Side-chain replacements in a minibinder against a Haliea ChsH2 zinc ribbon protein

The target was a ChsH2 rubredoxin-like zinc ribbon domain-containing protein from Haliea, or possibly one domain of it. Its sequence was: MMNTPQLDHPLTGPFWEAAARQELQVTWCGRCNHAVWYPRANCPDCGDPLHWRALSGEGLLASWCEVAAGLNPNFPTAYTCALVSPVEAPHIRIVMQLANSPAKKALRCDMPGRVRFIPLQQAAGEPYLAPAFEPYHDADTACDKQLAPG

The site included helical residues Thr12, Phe15 and Trp16, strand residues such as Cys65, Cys81 and Val95, and loops bearing Tyr38, Leu71 and Phe75.

The binder began as this 66-residue design: SSMEKDIKAYVFFAAFQPLPGNILKNLIDKKYKSKEDKKEIKKILKKLIEKEGIDIDFFIKLKDLD

This is the structural model for those sequences.
Amino acid sequence: MMNTPQLDHPLTGPFWEAAARQELQVTWCGRCNHAVWYPRANCPDCGDPLHWRALSGEGLLASWCEVAAGLNPNFPTAYTCALVSPVEAPHIRIVMQLANSPAKKALRCDMPGRVRFIPLQQAAGEPYLAPAFEPYHDADTACDKQLAPG
Amino acid sequence: SSMEKDIKAYVFFAAFQPLPGNILKNLIDKKYKSKEDKKEIKKILKKLIEKEGIDIDFFIKLKDLD
């Protein structure tokens, strides 16, 4: 099995369809009025079916981790993954690449930023758009928490 | 530890390409085969869930590491 997203998977495909439109969407429970991430058919709290909802793309950099080159051959170079807390749903964490980031030693927890969409390559197929977090410059919030060695 | 570093990288890799199924389990099973390693990996995963808030049940059931 390839280690690429299944763009048409019945549970997660809508996330990728939205990404192709440059929208960040998550599953949302209307009754509980909060996001559920990762996707499920029904809310774990109340049982109601979930629906997909677009978010603004504004968020905070909760954490980050460098992923070494070659872990998956589809990603031949090292990259930094961000753990992003969307402003509409601060309790969830969405993983995406870090884009246009300052140097690693300038990264801080709770840096505000915006989700962008970047083309990523499949080994044997067409490229796809994926979310990537772009921190705003000059965030002054200091934090000592980091998921990976700097 | 080197095991903890590996597991963090595997979790972020799996979560970045959010595929339901066995991606995380396959990465773990490729390198760590003993029951002792699996027991330690469960502890590491529970710690990551608690500290970082990543819902790994989407990617792996902890019972599948037994």

All structures and binding outcomes described here were computed, and none was measured in a laboratory. Each variant was made from and compared with the best design so far, called the reference. Replaced residues always belong to the binder.

The first variant was F13E/Q17A/E52Q/D55L. The starting design could not be placed reliably on the target, so the old residues had no assignable contacts. The variant scored below the reference. Its placement was also uncertain, leaving no contacts to explain the result.

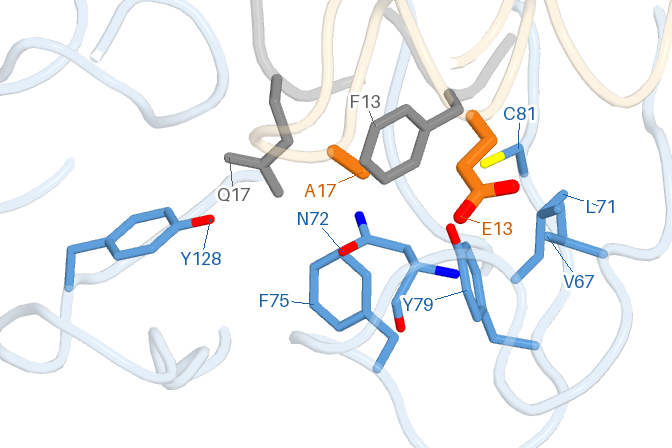
F13E and Q17A are shown with target Leu71, Phe75 and Tyr79, with old side chains gray, new ones orange and target residues blue. Here and below, any dashes link polar atoms that lie close in one sampled model; some don't hold up in repeat predictions, and the text doesn't count them.

I54F/F59M changed two hydrophobic loop residues, again without known partners. Predicted binding was reduced. Adding an aromatic ring at one position and removing one at the other produced no dependable binding mode, and the cause of the decline remained unknown.

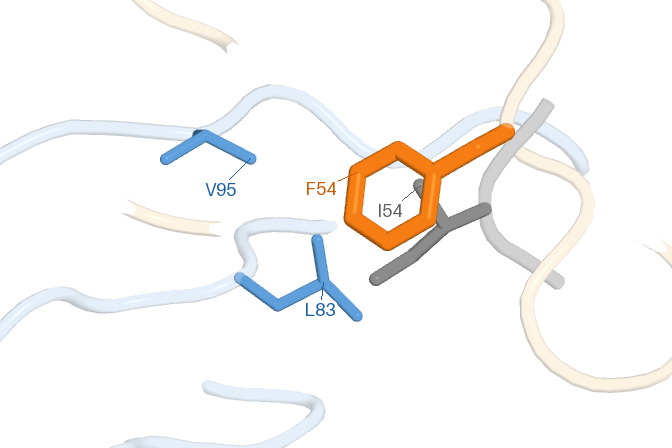
I54F is shown with target Leu83 and Val95.

P18L/I23E replaced a loop proline and an isoleucine in helix 2, neither with defined contacts. This variant scored far above the starting design and became the reference. A clear interface emerged, with Leu18 nestled against target Thr12, Phe15, Trp16, Trp37, Tyr38 and Pro39, and Glu23 against target Met2. Leucine probably suited this largely aromatic patch because it reaches farther than proline and frees the backbone, although neither replacement was tested alone.

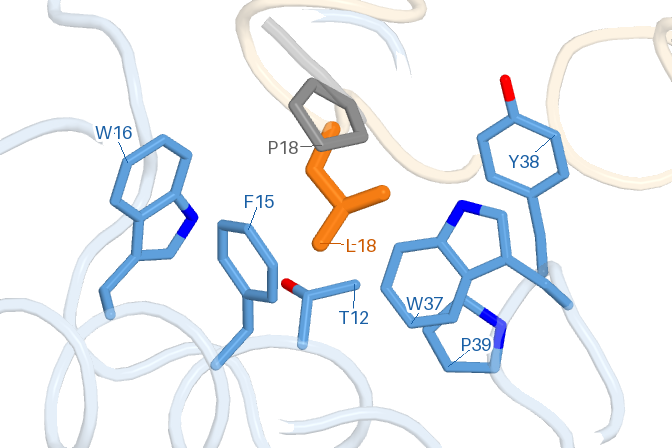
P18L is shown with target Thr12, Phe15, Trp16, Trp37, Tyr38 and Pro39.

In D6P/P20V/L27K/F59L, loop residues Pro20 and Phe59 had touched target His9 and Tyr38, respectively, while helical Asp6 and Leu27 had no regular partners. Predicted binding was greatly reduced, and the binder could no longer be placed with confidence. A proline in helix 1 may have disrupted backbone hydrogen bonding, or losing Pro20 may have loosened the loop carrying Leu18.

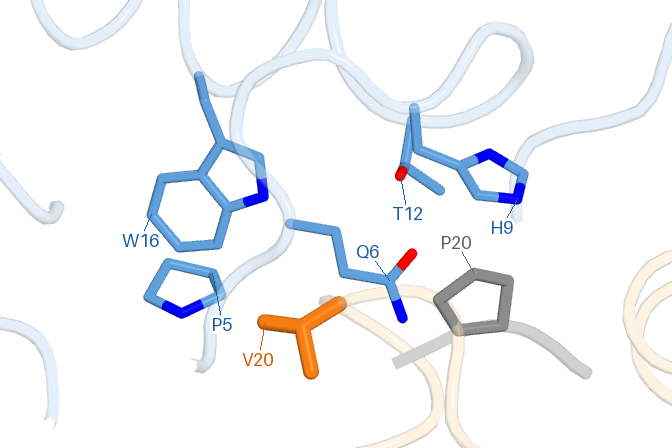
P20V is laid onto the earlier design's pose, with target Gln6, His9 and Thr12.

A15F/F59M altered Ala15 in helix 1, which lay against target Tyr38 and Val95, and Phe59, which shared that tyrosine. The pair was expected to hurt binding. Phe15 reached no new partners, Met59 made no lasting contact, and Leu18 lost target Pro39. The space at position 15 may have been too tight for a ring.

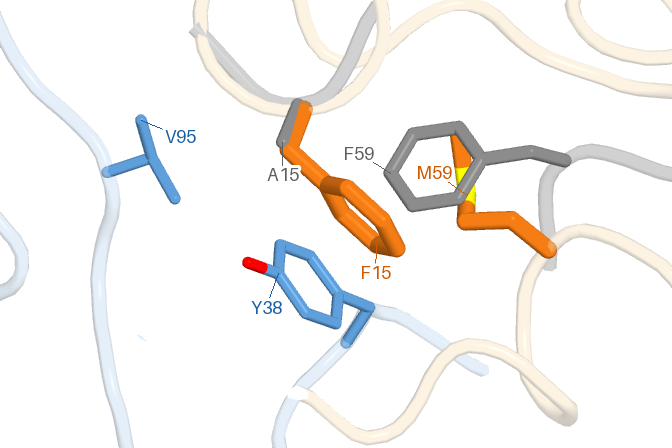
A15F and F59M are shown with target Tyr38 and Val95.

L18F/E52L changed the leucine in the aromatic patch and a helix 3 glutamate that grazed target Ser63, Leu83 and Arg93. It scored below the reference. Phe18 kept all of leucine's partners and Leu52 rested on target Leu83, but Pro20 lost target His9 and Phe58 lost target Pro39. The larger ring perhaps fitted at its neighbours' expense.

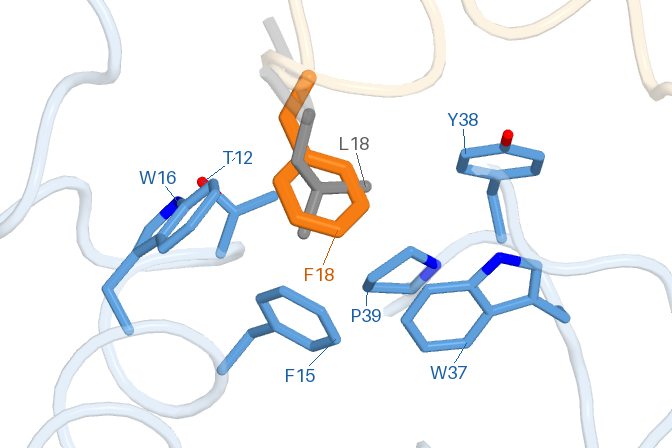
L18F is shown with target Phe15, Trp16, Trp37 and Tyr38.

Next came F13S/L18T/E23N/F58V. Phe13 in helix 1 had contacted target Asn72 and Phe75, Leu18 the aromatic patch, Glu23 target Met2, and loop residue Phe58 target Thr12, Tyr38 and Pro39. Predicted binding was sharply reduced. The binder shifted, Ser13 and Thr18 only skimmed the surface, and Val58 retained just target Tyr38. New hydrogen bonds, including one from Asn23 to target Asn3, apparently could not make up for the lost hydrophobic packing.

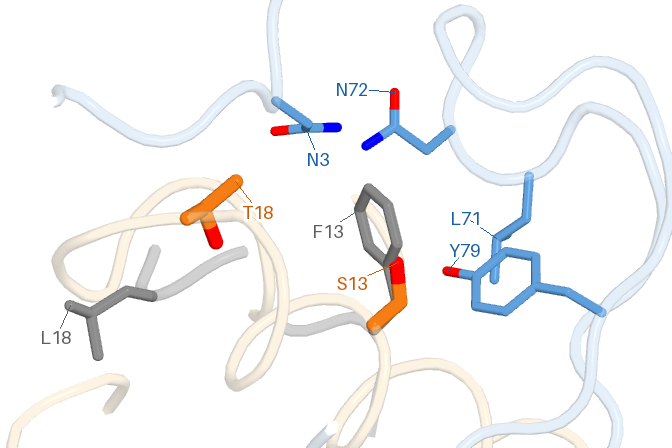
L18T and F13S are shown with target Asn3, Leu71, Asn72 and Tyr79, with the old binder laid onto the new pose.

F13A/A15F/Q17I/E23K revisited the residues facing target Phe75, Val95 and Met2, and also replaced Gln17 of helix 1, which hydrogen-bonded to target Thr4 and Tyr128. The variant scored far below the reference. Ile17 lay against target Asn3, Thr4, Pro5 and Phe75, and binder Phe15 kept alanine's partners, but Ala13 and Lys23 made only faint contact. Too little bulk at 13 and too much at 15 were plausible causes.

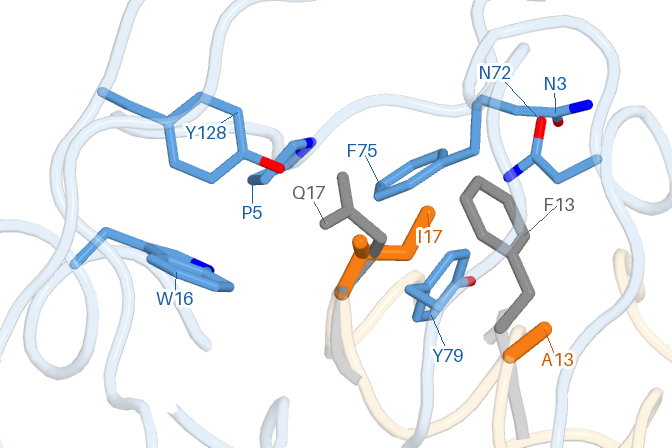
Q17I and F13A are shown with target Asn3, Pro5, Phe75 and Tyr79.

F12I/L18Y replaced Phe12 of helix 1, which covered target Cys65, Cys81, Leu83 and Val95, along with Leu18 in the aromatic patch. This was expected to hurt binding greatly. Ile12 touched only target Cys81 and Leu147, while Tyr18 hydrogen-bonded to the backbone of target Val95 but lost target Thr12 and Pro39. Isoleucine probably covered the strands less well than a flat ring, and tyrosine may have been oversized.

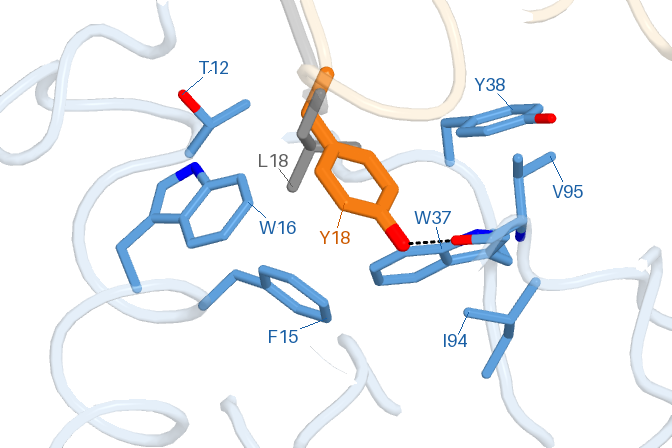
L18Y is shown with target Phe15, Trp16, Trp37, Tyr38 and Val95.

F16K/L18F paired a change in the same patch with one at Phe16, a helix 1 residue surrounded by target Phe75, Tyr79, Cys81, Met96, Gln97 and Leu120. Predicted binding was reduced. Lys16 formed a hydrogen bond to target Gln97 but gave up Phe75 and Leu120, while Phe18 again preserved leucine's contacts. Placing a charge in this mostly nonpolar pocket may have cost more than the bond returned.

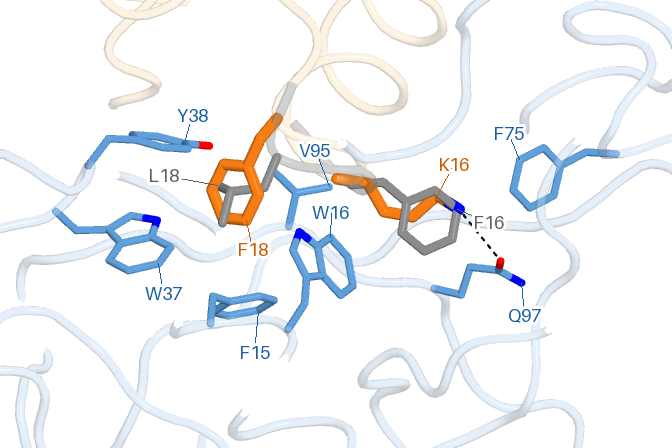
F16K and L18F are shown with target Trp16, Tyr38, Phe75 and Gln97.

With F13M/L18E, the residues changed were those on target Asn72 and Phe75 and in the aromatic patch. The result scored below the reference. Met13 met target Val67, Leu71 and Asn72, while Glu18 left the patch to touch target Pro5 and hydrogen-bond to the backbone of target Gln6. The carboxylate probably preferred polar surroundings, leaving the aromatic rings uncovered.

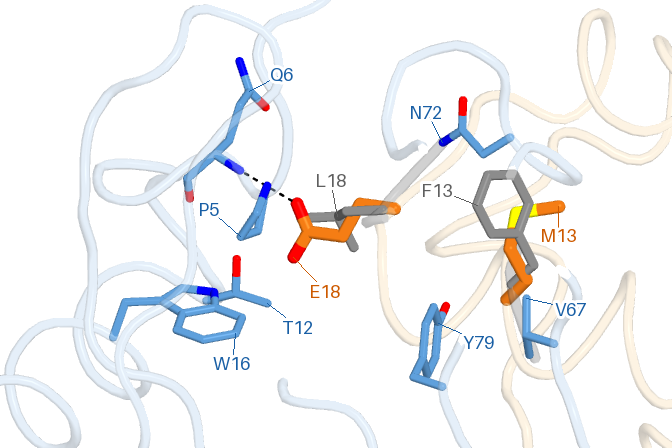
L18E and F13M are shown with target Pro5, Gln6, Val67 and Asn72, with the old binder laid onto the new pose.

I54W/F58V enlarged Ile54, which brushed target Tyr38, and shrank Phe58, which spanned target Thr12, Tyr38 and Pro39. Predicted binding was much reduced. No reliable placement remained to explain why, though the earlier variant containing F58V had also fared very poorly.

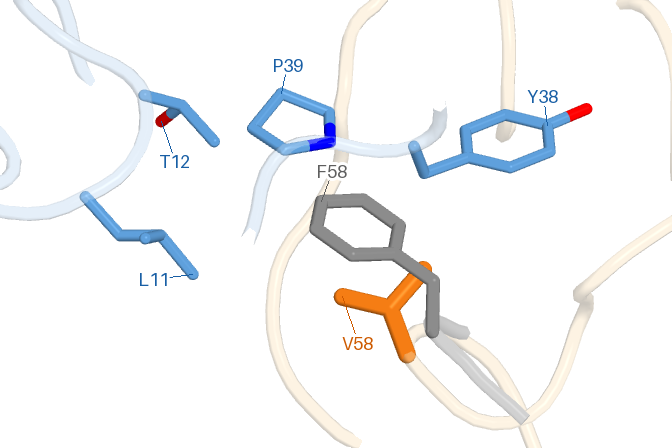
F58V is shown with target Leu11, Thr12, Tyr38 and Pro39.

K8R/F16M changed two helix 1 residues: Lys8, resting on target Cys65, and Phe16, in the pocket around target Tyr79. Predicted binding was improved, and both replacements joined the reference. Arg8 kept its Cys65 contact and added hydrogen bonds to target Ser63 and the backbone of target Trp64. Met16 retained most of the pocket, exchanging target Leu120 for Val95. Arginine's multiple hydrogen-bond donors, methionine's flexible and uncharged chain, or both could have accounted for the gain.

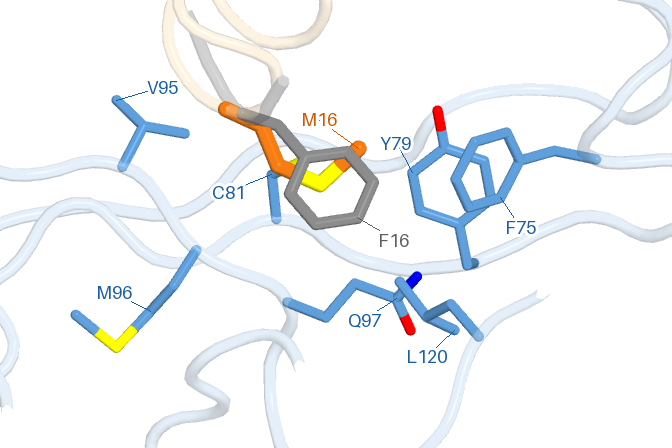
F16M is shown with target Phe75, Tyr79, Cys81, Val95 and Leu120.

Y10A/F13M removed two rings from helix 1. Both had contacted target Leu71 in the new reference, and Phe13 also reached target Asn72 and Phe75. The variant scored below that reference. Ala10 scarcely reached Leu71, and Met13 kept Leu71 and Asn72 but not Phe75, suggesting that this target loop was now too thinly covered.

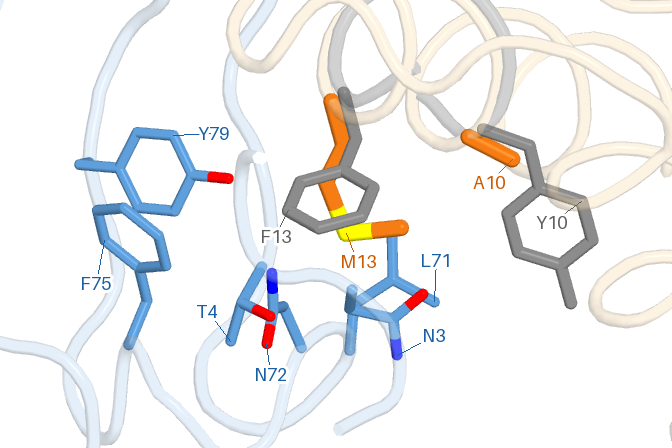
F13M and Y10A are shown with target Leu71, Asn72 and Phe75.

F13M/Q17L/K30E/F59L combined the same Phe13 replacement with changes to Gln17, by then against target Pro5 and Phe75, Lys30 in helix 2, which had no consistent partner, and Phe59, on target Tyr38. The set was expected to help binding and became the reference. Met13 again touched target Leu71 and Asn72, Leu17 kept glutamine's partners, and Glu30 and Leu59 had no stable contacts. Target Asn3 gained packing from Leu19 and a backbone hydrogen bond with Glu23. Leucine may have matched the nonpolar neighbours of position 17 better than glutamine, but its effect was not isolated. F13M and F59L had now each appeared in both gains and losses.

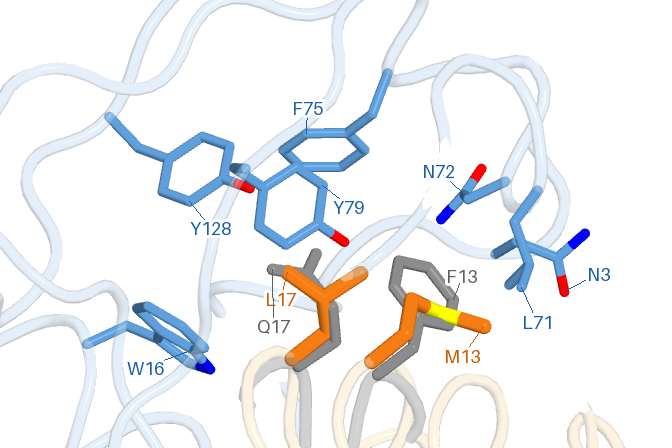
Q17L and F13M are shown with target Asn3, Leu71, Asn72 and Phe75.

R8Y/A9I/Y10H/L18D replaced the arginine bonded to target Trp64, a helix 1 alanine lightly contacting target Cys65 to Val67 and Leu71, the tyrosine on Leu71, and the leucine in the aromatic patch. It scored far below the reference and had no trustworthy binding mode. Aspartate was probably ill-suited to the patch, though any of the four replacements could have contributed.

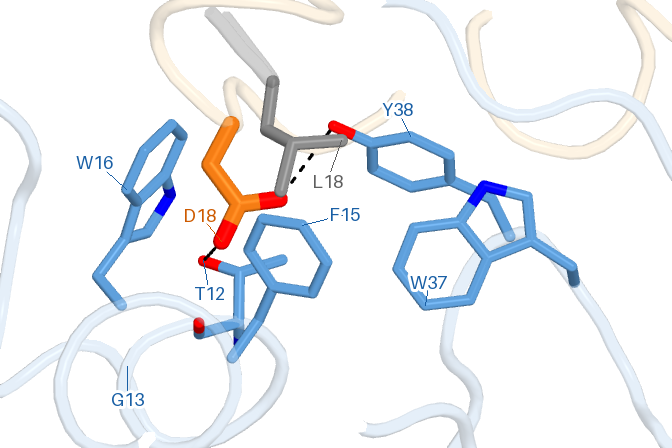
L18D is shown with target Phe15, Trp16, Trp37 and Tyr38.

A15Q/F58I altered two neighbours of target Tyr38: Ala15, which also touched target Val95, and Phe58, which also touched target Thr12. Predicted binding was strongly reduced. Gln15 kept alanine's partners and Ile58 traded Thr12 for target Arg40, while Met13, Leu17 and Leu19 lost target Leu71, Pro5 and Thr4, respectively. Crowding at 15 or loss of the ring at 58 may have unsettled the wider interface.

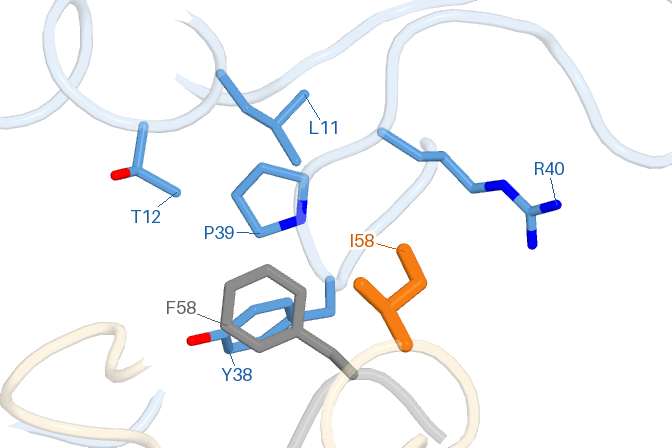
F58I is shown with target Thr12, Tyr38 and Arg40.

The best design overall carried K8R/F13M/F16M/Q17L/P18L/I23E/K30E/F59L. It scored far above the start and had a confidently predicted interface. Its sequence was: SSMEKDIRAYVFMAAMLLLPGNELKNLIDEKYKSKEDKKEIKKILKKLIEKEGIDIDFLIKLKDLD

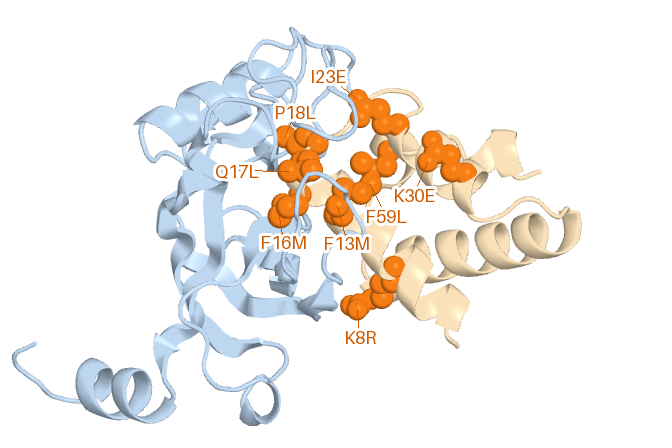
The whole final complex is shown with the target pale blue, the binder pale orange and side chains that differ from the start as orange spheres.

For this target, the predictions favored a largely hydrophobic face on helix 1 and the following loop. Leu18 occupied the patch formed by target Phe15, Trp16, Trp37 and Tyr38, while Phe12 and a nonpolar, flexible Met16 covered the strands around target Cys81 and Val95. A small Ala15 and, from a distant loop, an aromatic Phe58 both met target Tyr38. Tyr10, Met13 and Leu17 supplied bulk against the target loop from Leu71 to Phe75. Polar side chains suited the margins, where Arg8, Glu23 and Glu52 hydrogen-bonded to target Trp64, Asn3 and Ser63, respectively.

The predictions disfavored variants with aromatic, polar or charged residues at binder position 18, larger residues at 15, lysine at 16, proline within helix 1, or smaller aliphatic side chains in place of the rings at 10, 12 and 58. Because every variant combined replacements, each of these preferences remained an inference.